Reading a minibinder interface on an XRE-family helix-turn-helix domain

The target is the XRE-family helix-turn-helix domain of a DNA-binding transcriptional regulator from Eubacteriales. Its site is a patch of helices and loops that mixes basic, polar and nonpolar side chains.

Target sequence: MVREELAKRLKYYREKNGMTVYEVGEAVGKSGKTISAWEVGRGQPDADMLILLCKLYHVRSIADLYGESTPALTSDELSFLEIYRSLNSDGRSKLLERGKELQELGYVKGDIEKMA

The 70-residue starting minibinder: SSADEIIGEFLFEALKLVLEYGPESEESDRAFMDLTDDFFDGLSEDEAAALNSNFNDVMPIVDEFAAEQQ

A model of the two together, with the target as the first chain:
């Protein structure tokens, strides 16, 4: 684990959630100074604090916070997830159904498939 | 010993900063980040690692001191 990588992800999630370092600090019992320092790689949260930050930032797990269990998402992938999450269950089903159709049609990575 | 000296020096400078700028403000936080950057820039790799490893122990002291200044 690289402390600098954690720092970048902590800042990203705080800003994504529209929170100031003071709001985060108040929520987790730390000063804004401490939150700011973690976000530039000075010190780091302990395990208990990482759990709290995951809950606060709506991240599923410490592994996801570090990015270790999920590959880094591209901007296109993030945009896709935002669209998916904005849909109701019927919309999500239709989107997934279309995705499966594209796979069957051969729109897949590294596959040179004849469409016609 | 030298790790304790570096940690103590950082703590001392942080407490002085809290006295000068007050506990929580944009100015105080800006000054703290500048202090931290300057302090770490003056450290060897080993000294920086020692301070980083103890950062979670140092900051509660700073924060408690800041709360006492209100």
């Amino acid at each position: 684990m690289v402390r600098e990588e954690l720092a970048k992800r902590l800042k990203y999630y705080r800003e994504k959630n529209g929170m100031t370092v003071y709001e985060v600090g108040e929520a987790v019992g730390k000063s804004g100074k401490t939150i700011s320092a973690w976000e530039v790689g000075r010190g780091q949260p302990d395990a208990d604090m990482l759990i709290l930050l995951c809950k606060l930032y709506h991240v599923r797990s410490i592994a996801d916070l570090y990015g270790e269990s999920t590959p880094a998402l591209t901007s296109d992938e993030l945009s896709f997830l935002e669209i998916y999450r904005s849909l109701n269950s019927d919309g999500r089903s239709k989107l997934l159904e279309r995705g499966k159709e594209l796979q069957e049609l051969g729109y897949v990575k590294g596959d040179i498939e004849k469409m016609a | 010993s030298s790790a304790d000296e570096i940690i103590g020096e950082f703590l001392f400078e942080a407490l002085k900063l809290v006295l000068e700028y007050g506990p929580e403000s944009e100015e105080s936080d800006r000054a703290f980040m500048d202090l931290t950057d300057d302090f770490f820039d003056g450290l060897s790799e080993d000294e920086a690692a020692a301070l980083n490893s103890n950062f979670n122990d140092v900051m509660p002291i700073v924060d408690e001191f800041a709360a006492e200044q209100q």

The binder meets the site with helix 2, the loop before it, and helix 3. Every swap is in the binder, and each candidate is built on and compared with the reference, the best design so far. All structures and binding outcomes here are computed, not measured.

Is E24L/M59A predicted to make the binder less effective at binding the target? Yes, less effective. In the starting design, loop residue E24 rests against target Y22, while M59 in helix 3 only grazes target S31, K33 and T34. The candidate removes a charge and shortens a side chain, and it yields no reliable pose, so neither swap can be singled out.

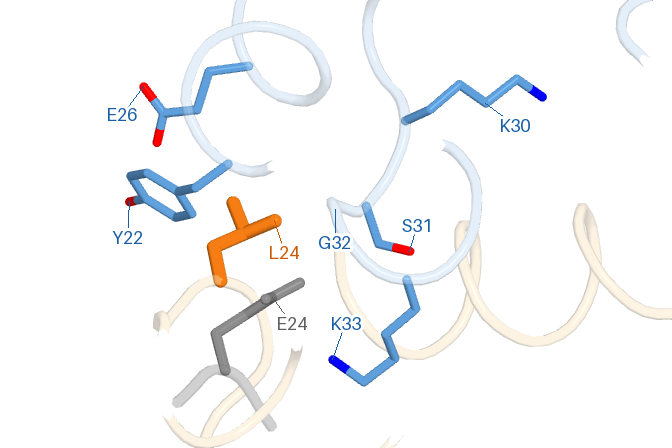
E24L near target Y22, S31 and K33, with the old side chain gray, the new one orange and target residues blue. Each close-up shows one of several predicted models, with close polar atoms joined by dashes; some don't hold up in repeat predictions, and the text doesn't count them.

Does F40L improve or worsen predicted binding? It worsens it. F40, in helix 2, lies against target R42, and with leucine the complex cannot be placed with confidence. An aromatic face can pair favorably with arginine's flat, charged end, which leucine probably cannot match.

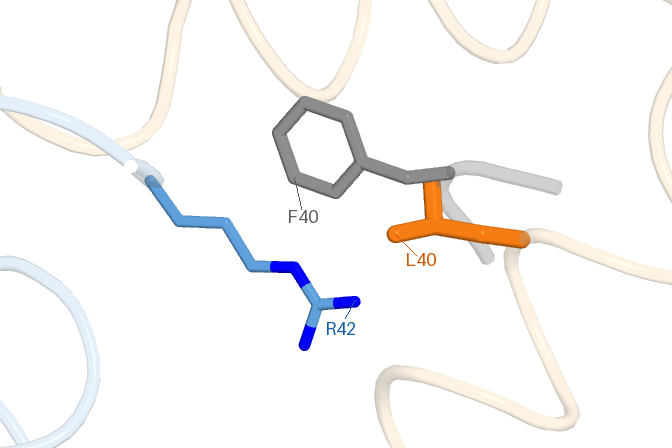
F40L beside target R42.

Is the modelled effect of S28A on affinity enhancing, neutral or detrimental? Detrimental. S28, in helix 2, hydrogen-bonds to target K33. Alanine lacks the hydroxyl, and no dependable pose emerges, suggesting that this polar link helps seat the helix.

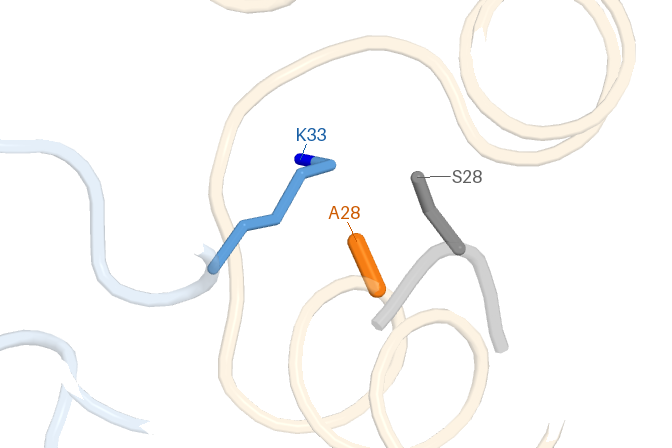
S28A beside target K33.

Should E24A/N52Q be expected to weaken binding? Yes, the prediction is weaker. E24 contacts target Y22, and N52 in helix 3 touches target R3 and hydrogen-bonds to the backbone of G43. Alanine removes most of one side chain and glutamine lengthens the other. The resulting pose is too uncertain to show which matters.

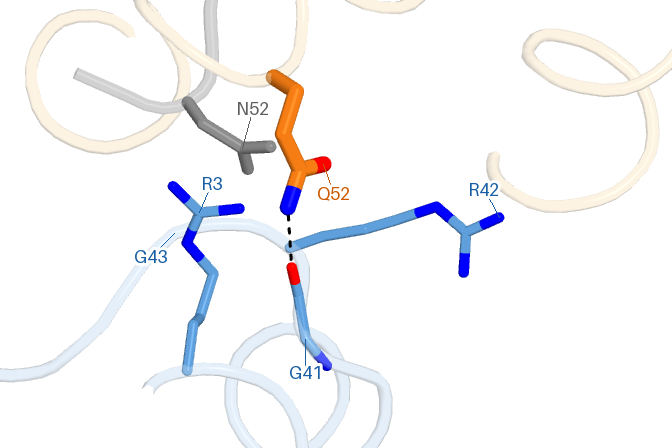
N52Q among target R3, G41, R42 and G43.

Does P60D help or hurt binding in the model? It helps greatly. P60, in helix 3, has no consistent contact with the target, whereas D60 forms a salt bridge with target K30. Nearby, binder N56 now nestles against target W38, and binder D63 gains a hydrogen bond to the backbone of target S31. The charge pairing is a likely cause, and removing a proline may also steady the helix by restoring a backbone NH. This candidate becomes the reference.

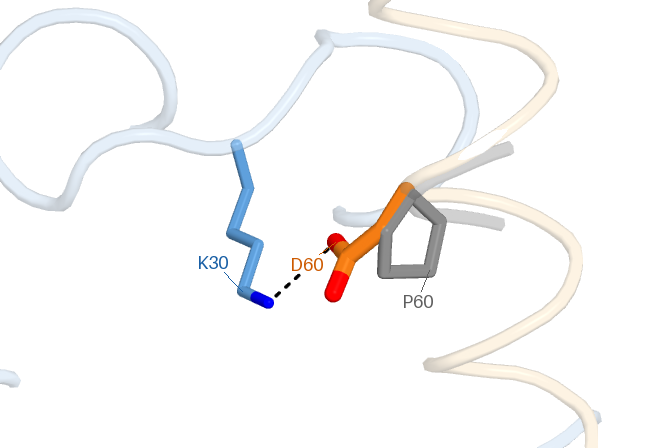
P60D beside target K30.

How would you class the predicted effect of D29N: enhancing, neutral or detrimental? Enhancing. D29, in helix 2, hydrogen-bonds to and leans on target Y22, and makes a salt bridge with K33. Asparagine keeps the Y22 contacts and simply rests against K33, so giving up a salt bridge is not always costly. A neutral amide may be easier to bury, or may suit a spot close to the binder's own acidic E24. D29N joins P60D in the reference.

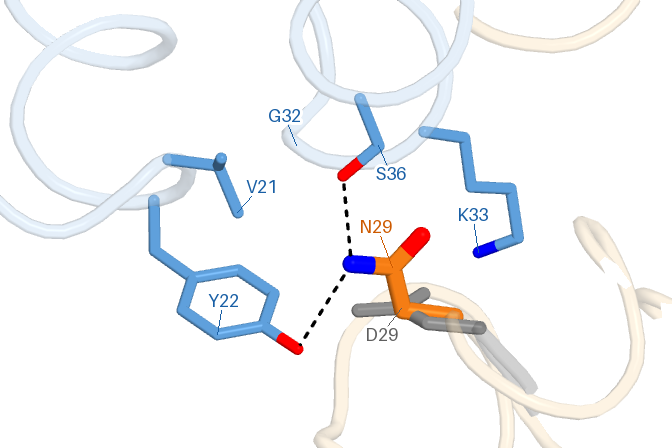
D29N among target V21, Y22, G32, K33 and S36.

Does E24I/N29D leave the binder less effective in the prediction? Yes, much less. In the reference, E24 touches target Y22, hydrogen-bonds to the backbone of G32 and forms a salt bridge with K33. Isoleucine can make neither polar link and only brushes Y22. D29 regains its salt bridge with K33, but it reverses a favorable swap, so both changes plausibly contribute.

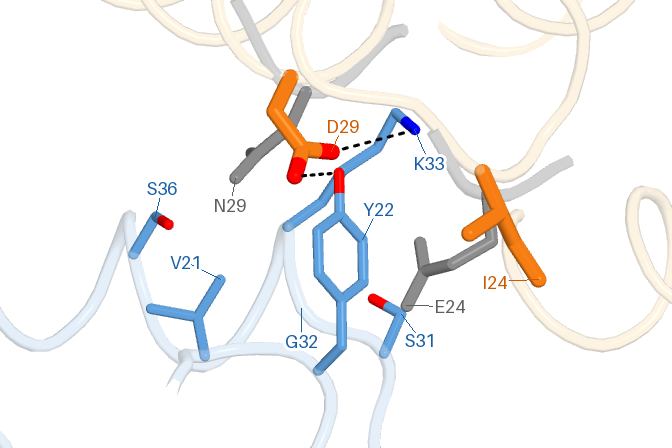
E24I/N29D around target Y22, G32 and K33.

Is computed binding better or worse with S25P? Worse. Loop residue S25 makes only glancing contact with target Y22, while proline sits against that ring and hydrogen-bonds to Y22 through its backbone. Its neighbors pay for this: binder P23 loses its backbone hydrogen bond to target K33, and E24 loses its contacts with target Y22 and G32. The rigid proline probably reshapes the loop at a cost greater than the local gain.

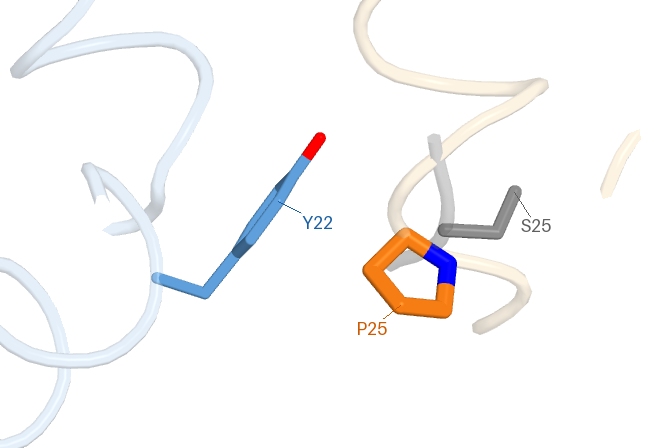
S25P beside target Y22.

Would you call N29D/N52Q enhancing, neutral or detrimental for predicted affinity? Strongly detrimental. Q52 keeps the contact with target R3 and the hydrogen bond to the G43 backbone, and fits more closely against G43. D29 again pairs with target K33, but binder E24 loses its own salt bridge to that lysine, hinting that the acids compete. Binder N56 also loses its packing against target W38. The share owed to glutamine is unknown.

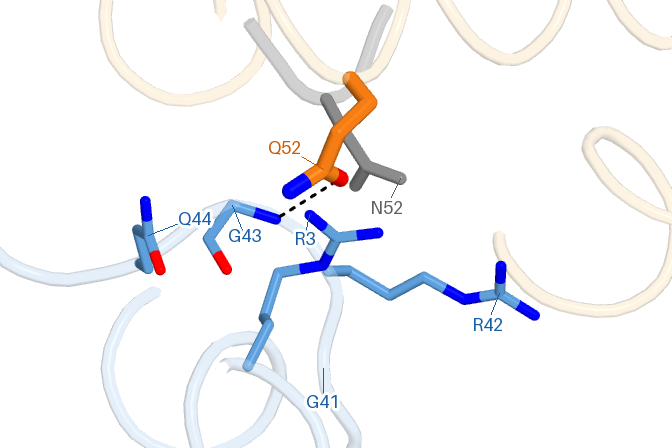
N52Q near target R3, G43 and Q44.

Is M33W expected to make the binder less effective? Yes, far less. M33, in helix 2, lies across target S36, A37 and V40. Tryptophan still reaches S36 and V40 but loses A37. A flexible methionine can mold itself to these small residues, while a bulky, rigid indole probably fits them poorly.

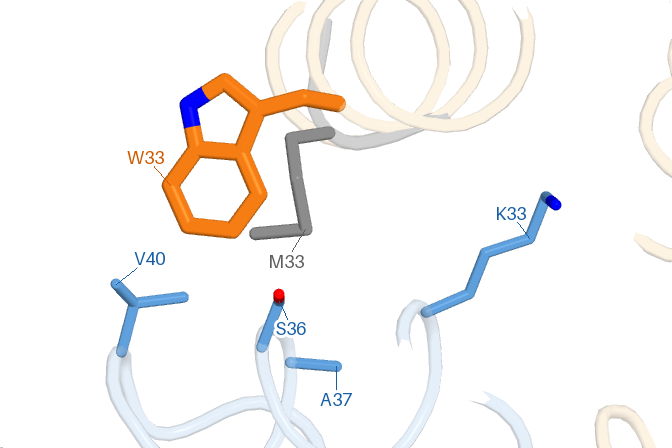
M33W against target K33, S36, A37 and V40.

Does S28Q/T36L improve or worsen modelled binding? It improves it. Both positions are in helix 2. Q28 preserves the serine's hydrogen bond to target K33, and L36 keeps the threonine's contact with target R42 while also reaching A37. Binder E24 gains contact with target S31 and a hydrogen bond to the K33 backbone, although binder P23 loses its bond to K33 and binder M33 leaves target A37. Better nonpolar coverage and a longer polar reach are both plausible benefits, but neither swap is tested alone. Both enter the reference.

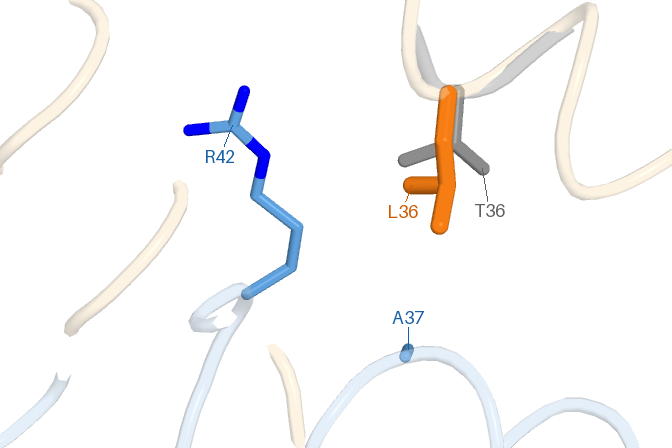
T36L beside target A37 and R42.

Classify the computed effect of F55H on affinity: enhancing, neutral or detrimental? Detrimental, by a wide margin. F55, in helix 3, covers target A37, R42 and G43, and histidine keeps only R42 and G43. Binder M33 regains target A37, but binder N29 loses its hydrogen bond to target Y22, and binder D63 its packing on target S31. The smaller, more polar ring appears to fill this space less well, with effects across the interface.

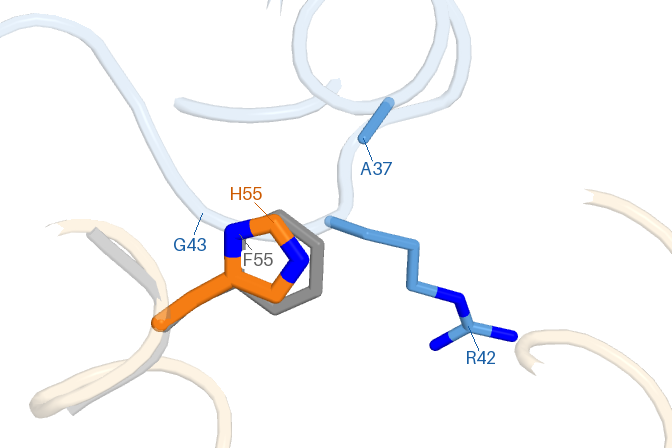
F55H against target A37, R42 and G43.

Does the model find E24D/N29D less effective at binding? Yes, less effective. E24 by now touches target Y22 and S31, hydrogen-bonds to the backbone of G32 and K33, and pairs with the charge of K33. The shorter D24 holds no lasting contact. D29 keeps the asparagine's Y22 contacts but loses its hydrogen bond to target S36. Neither acid bridges to K33, so added negative charge near a lysine guarantees nothing.

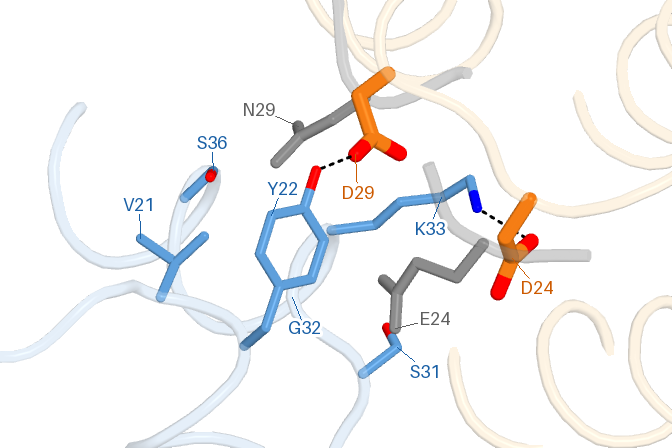
E24D/N29D around target Y22, K33 and S36.

Does F40Q raise or lower predicted affinity? It lowers it. Glutamine still lies against target R42, as F40 does, and binder M33 regains target A37, so the contacts alone do not explain the decline. Taken with F40L, the result suggests that the aromatic ring itself is what suits this arginine.

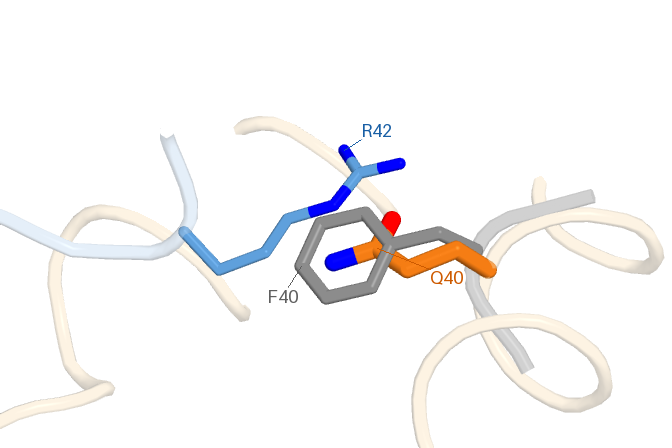
F40Q beside target R42.

Is E24R enhancing, neutral or detrimental for modelled affinity? Severely detrimental. E24 ties the binder's loop to target Y22, S31, G32 and K33, and with arginine no convincing pose is found. Reversing the charge probably turns attraction to K33 into repulsion, and it removes the carboxylate that accepts hydrogen bonds from the target's backbone.

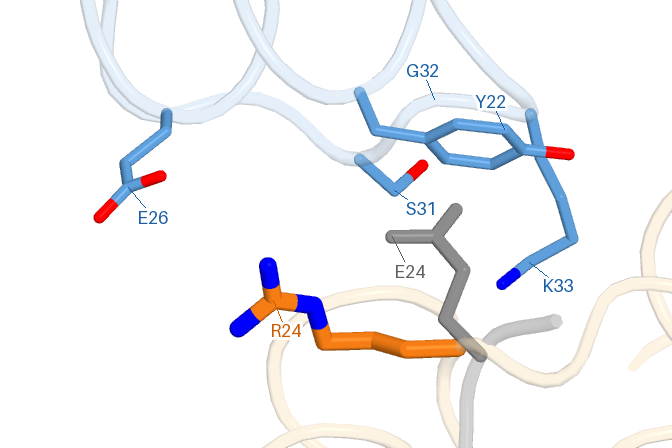
E24R, laid onto the reference's pose, near target Y22, S31, G32 and K33.

Is E24D alone predicted to make the binder less effective? Yes, less effective. Aspartate retains the contact with target Y22 and the salt bridge with K33, but loses S31 and the hydrogen bonds to the backbone of G32 and K33. The charge is unchanged, so glutamate's extra carbon seems to be what brings the carboxylate within reach of that backbone.

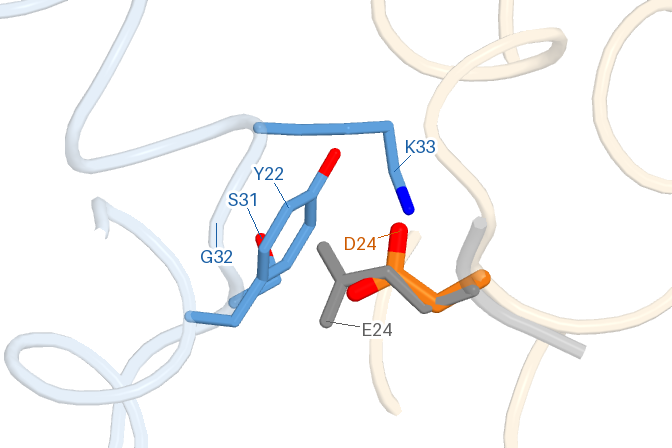
E24D near target Y22, S31, G32 and K33.

Would F32R/L36K improve or worsen the expected binding? It worsens it sharply. In helix 2, F32 lies along target K33, and L36 sits on target A37 and R42. The candidate has no trustworthy pose. Each swap replaces a nonpolar side chain with a positive one facing a basic residue, so repulsion and lost packing are likely, though the swaps cannot be weighed separately.

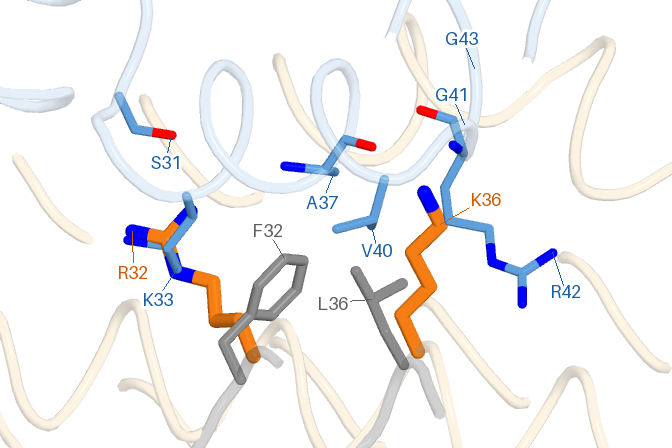
F32R/L36K, laid onto the reference's pose, near target K33, A37 and R42.

Where does E26R/N29Q fall for predicted affinity: enhancing, neutral or detrimental? Heavily detrimental. Binder E26, in helix 2, and N29 both touch and hydrogen-bond to target Y22. R26 finds no stable partner, and Q29 keeps the hydrogen bond to target S36 but trades Y22 for K33. Binder E24 also loses target S31 and its bond to the K33 backbone, and binder D63 loses its bond to target T34. Releasing the tyrosine from both positions probably loosens the fit, though neither swap is isolated.

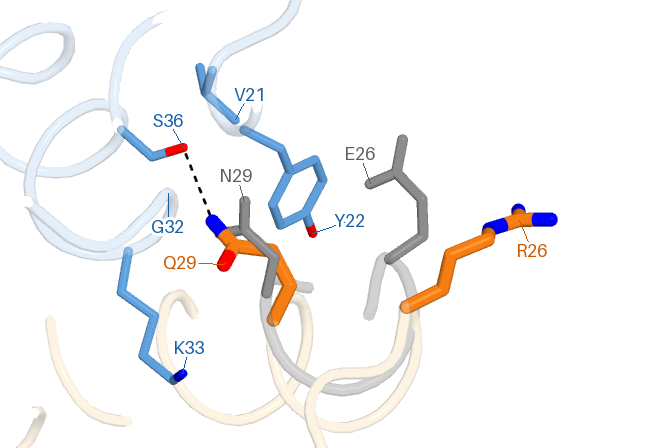
E26R/N29Q around target Y22, K33 and S36.

Does F32L make the binder less effective in the model? Yes, markedly less. Leucine still touches target K33, as F32 does. Binder M33 shifts from target V40 to A37, and binder D37 gains a salt bridge with target R42. These contacts do not account for so large a drop, but the lysine may favor a broad aromatic face, which offers a cation–π interaction that leucine cannot.

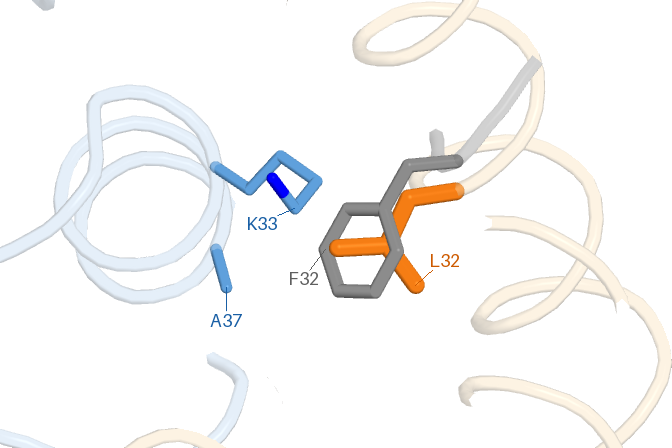
F32L beside target K33 and A37.

The best design overall carries S28Q/D29N/T36L/P60D. It is predicted to bind far better than the starting design, and its interface is modelled with confidence.

Final sequence: SSADEIIGEFLFEALKLVLEYGPESEEQNRAFMDLLDDFFDGLSEDEAAALNSNFNDVMDIVDEFAAEQQ

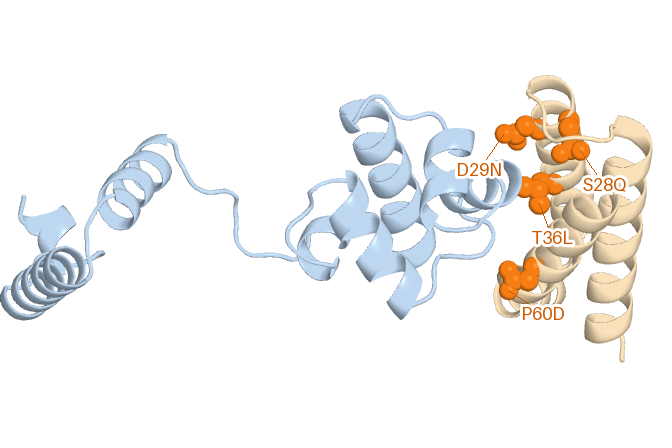
The whole final complex, with the target pale blue, the binder pale orange and side chains that differ from the start as orange spheres.

Around target Y22 and K33, the predictions favor precisely placed polar groups. Binder position 24 does best as glutamate, long enough to reach the target's backbone as well as the lysine. Position 28 favors a hydrogen-bonding side chain, and position 29 favors neutral asparagine over aspartate. Binder E26 also holds target Y22, though its value is not tested alone.

Across the middle of the site, the predictions favor phenylalanine at binder position 32 against target K33, and at 40 and 55 against target R42. Flexible methionine at 33 and leucine at 36, the latter tested only alongside Q28, cover the small target residues S36, A37 and V40. Along helix 3, aspartate at 60 pairs with target K30 and brings the largest predicted gain, while binder N52, N56 and D63 supply hydrogen bonds to target G43, W38, Q44, S31 and T34.

The predictions disfavor positive charges facing the target's basic residues, a shortened acid at 24, proline at 25 or 60, tryptophan at 33, and smaller or more polar replacements for the interface phenylalanines. They also favor judging a swap by its effect on its neighbors, since a new contact can come at the expense of more useful ones.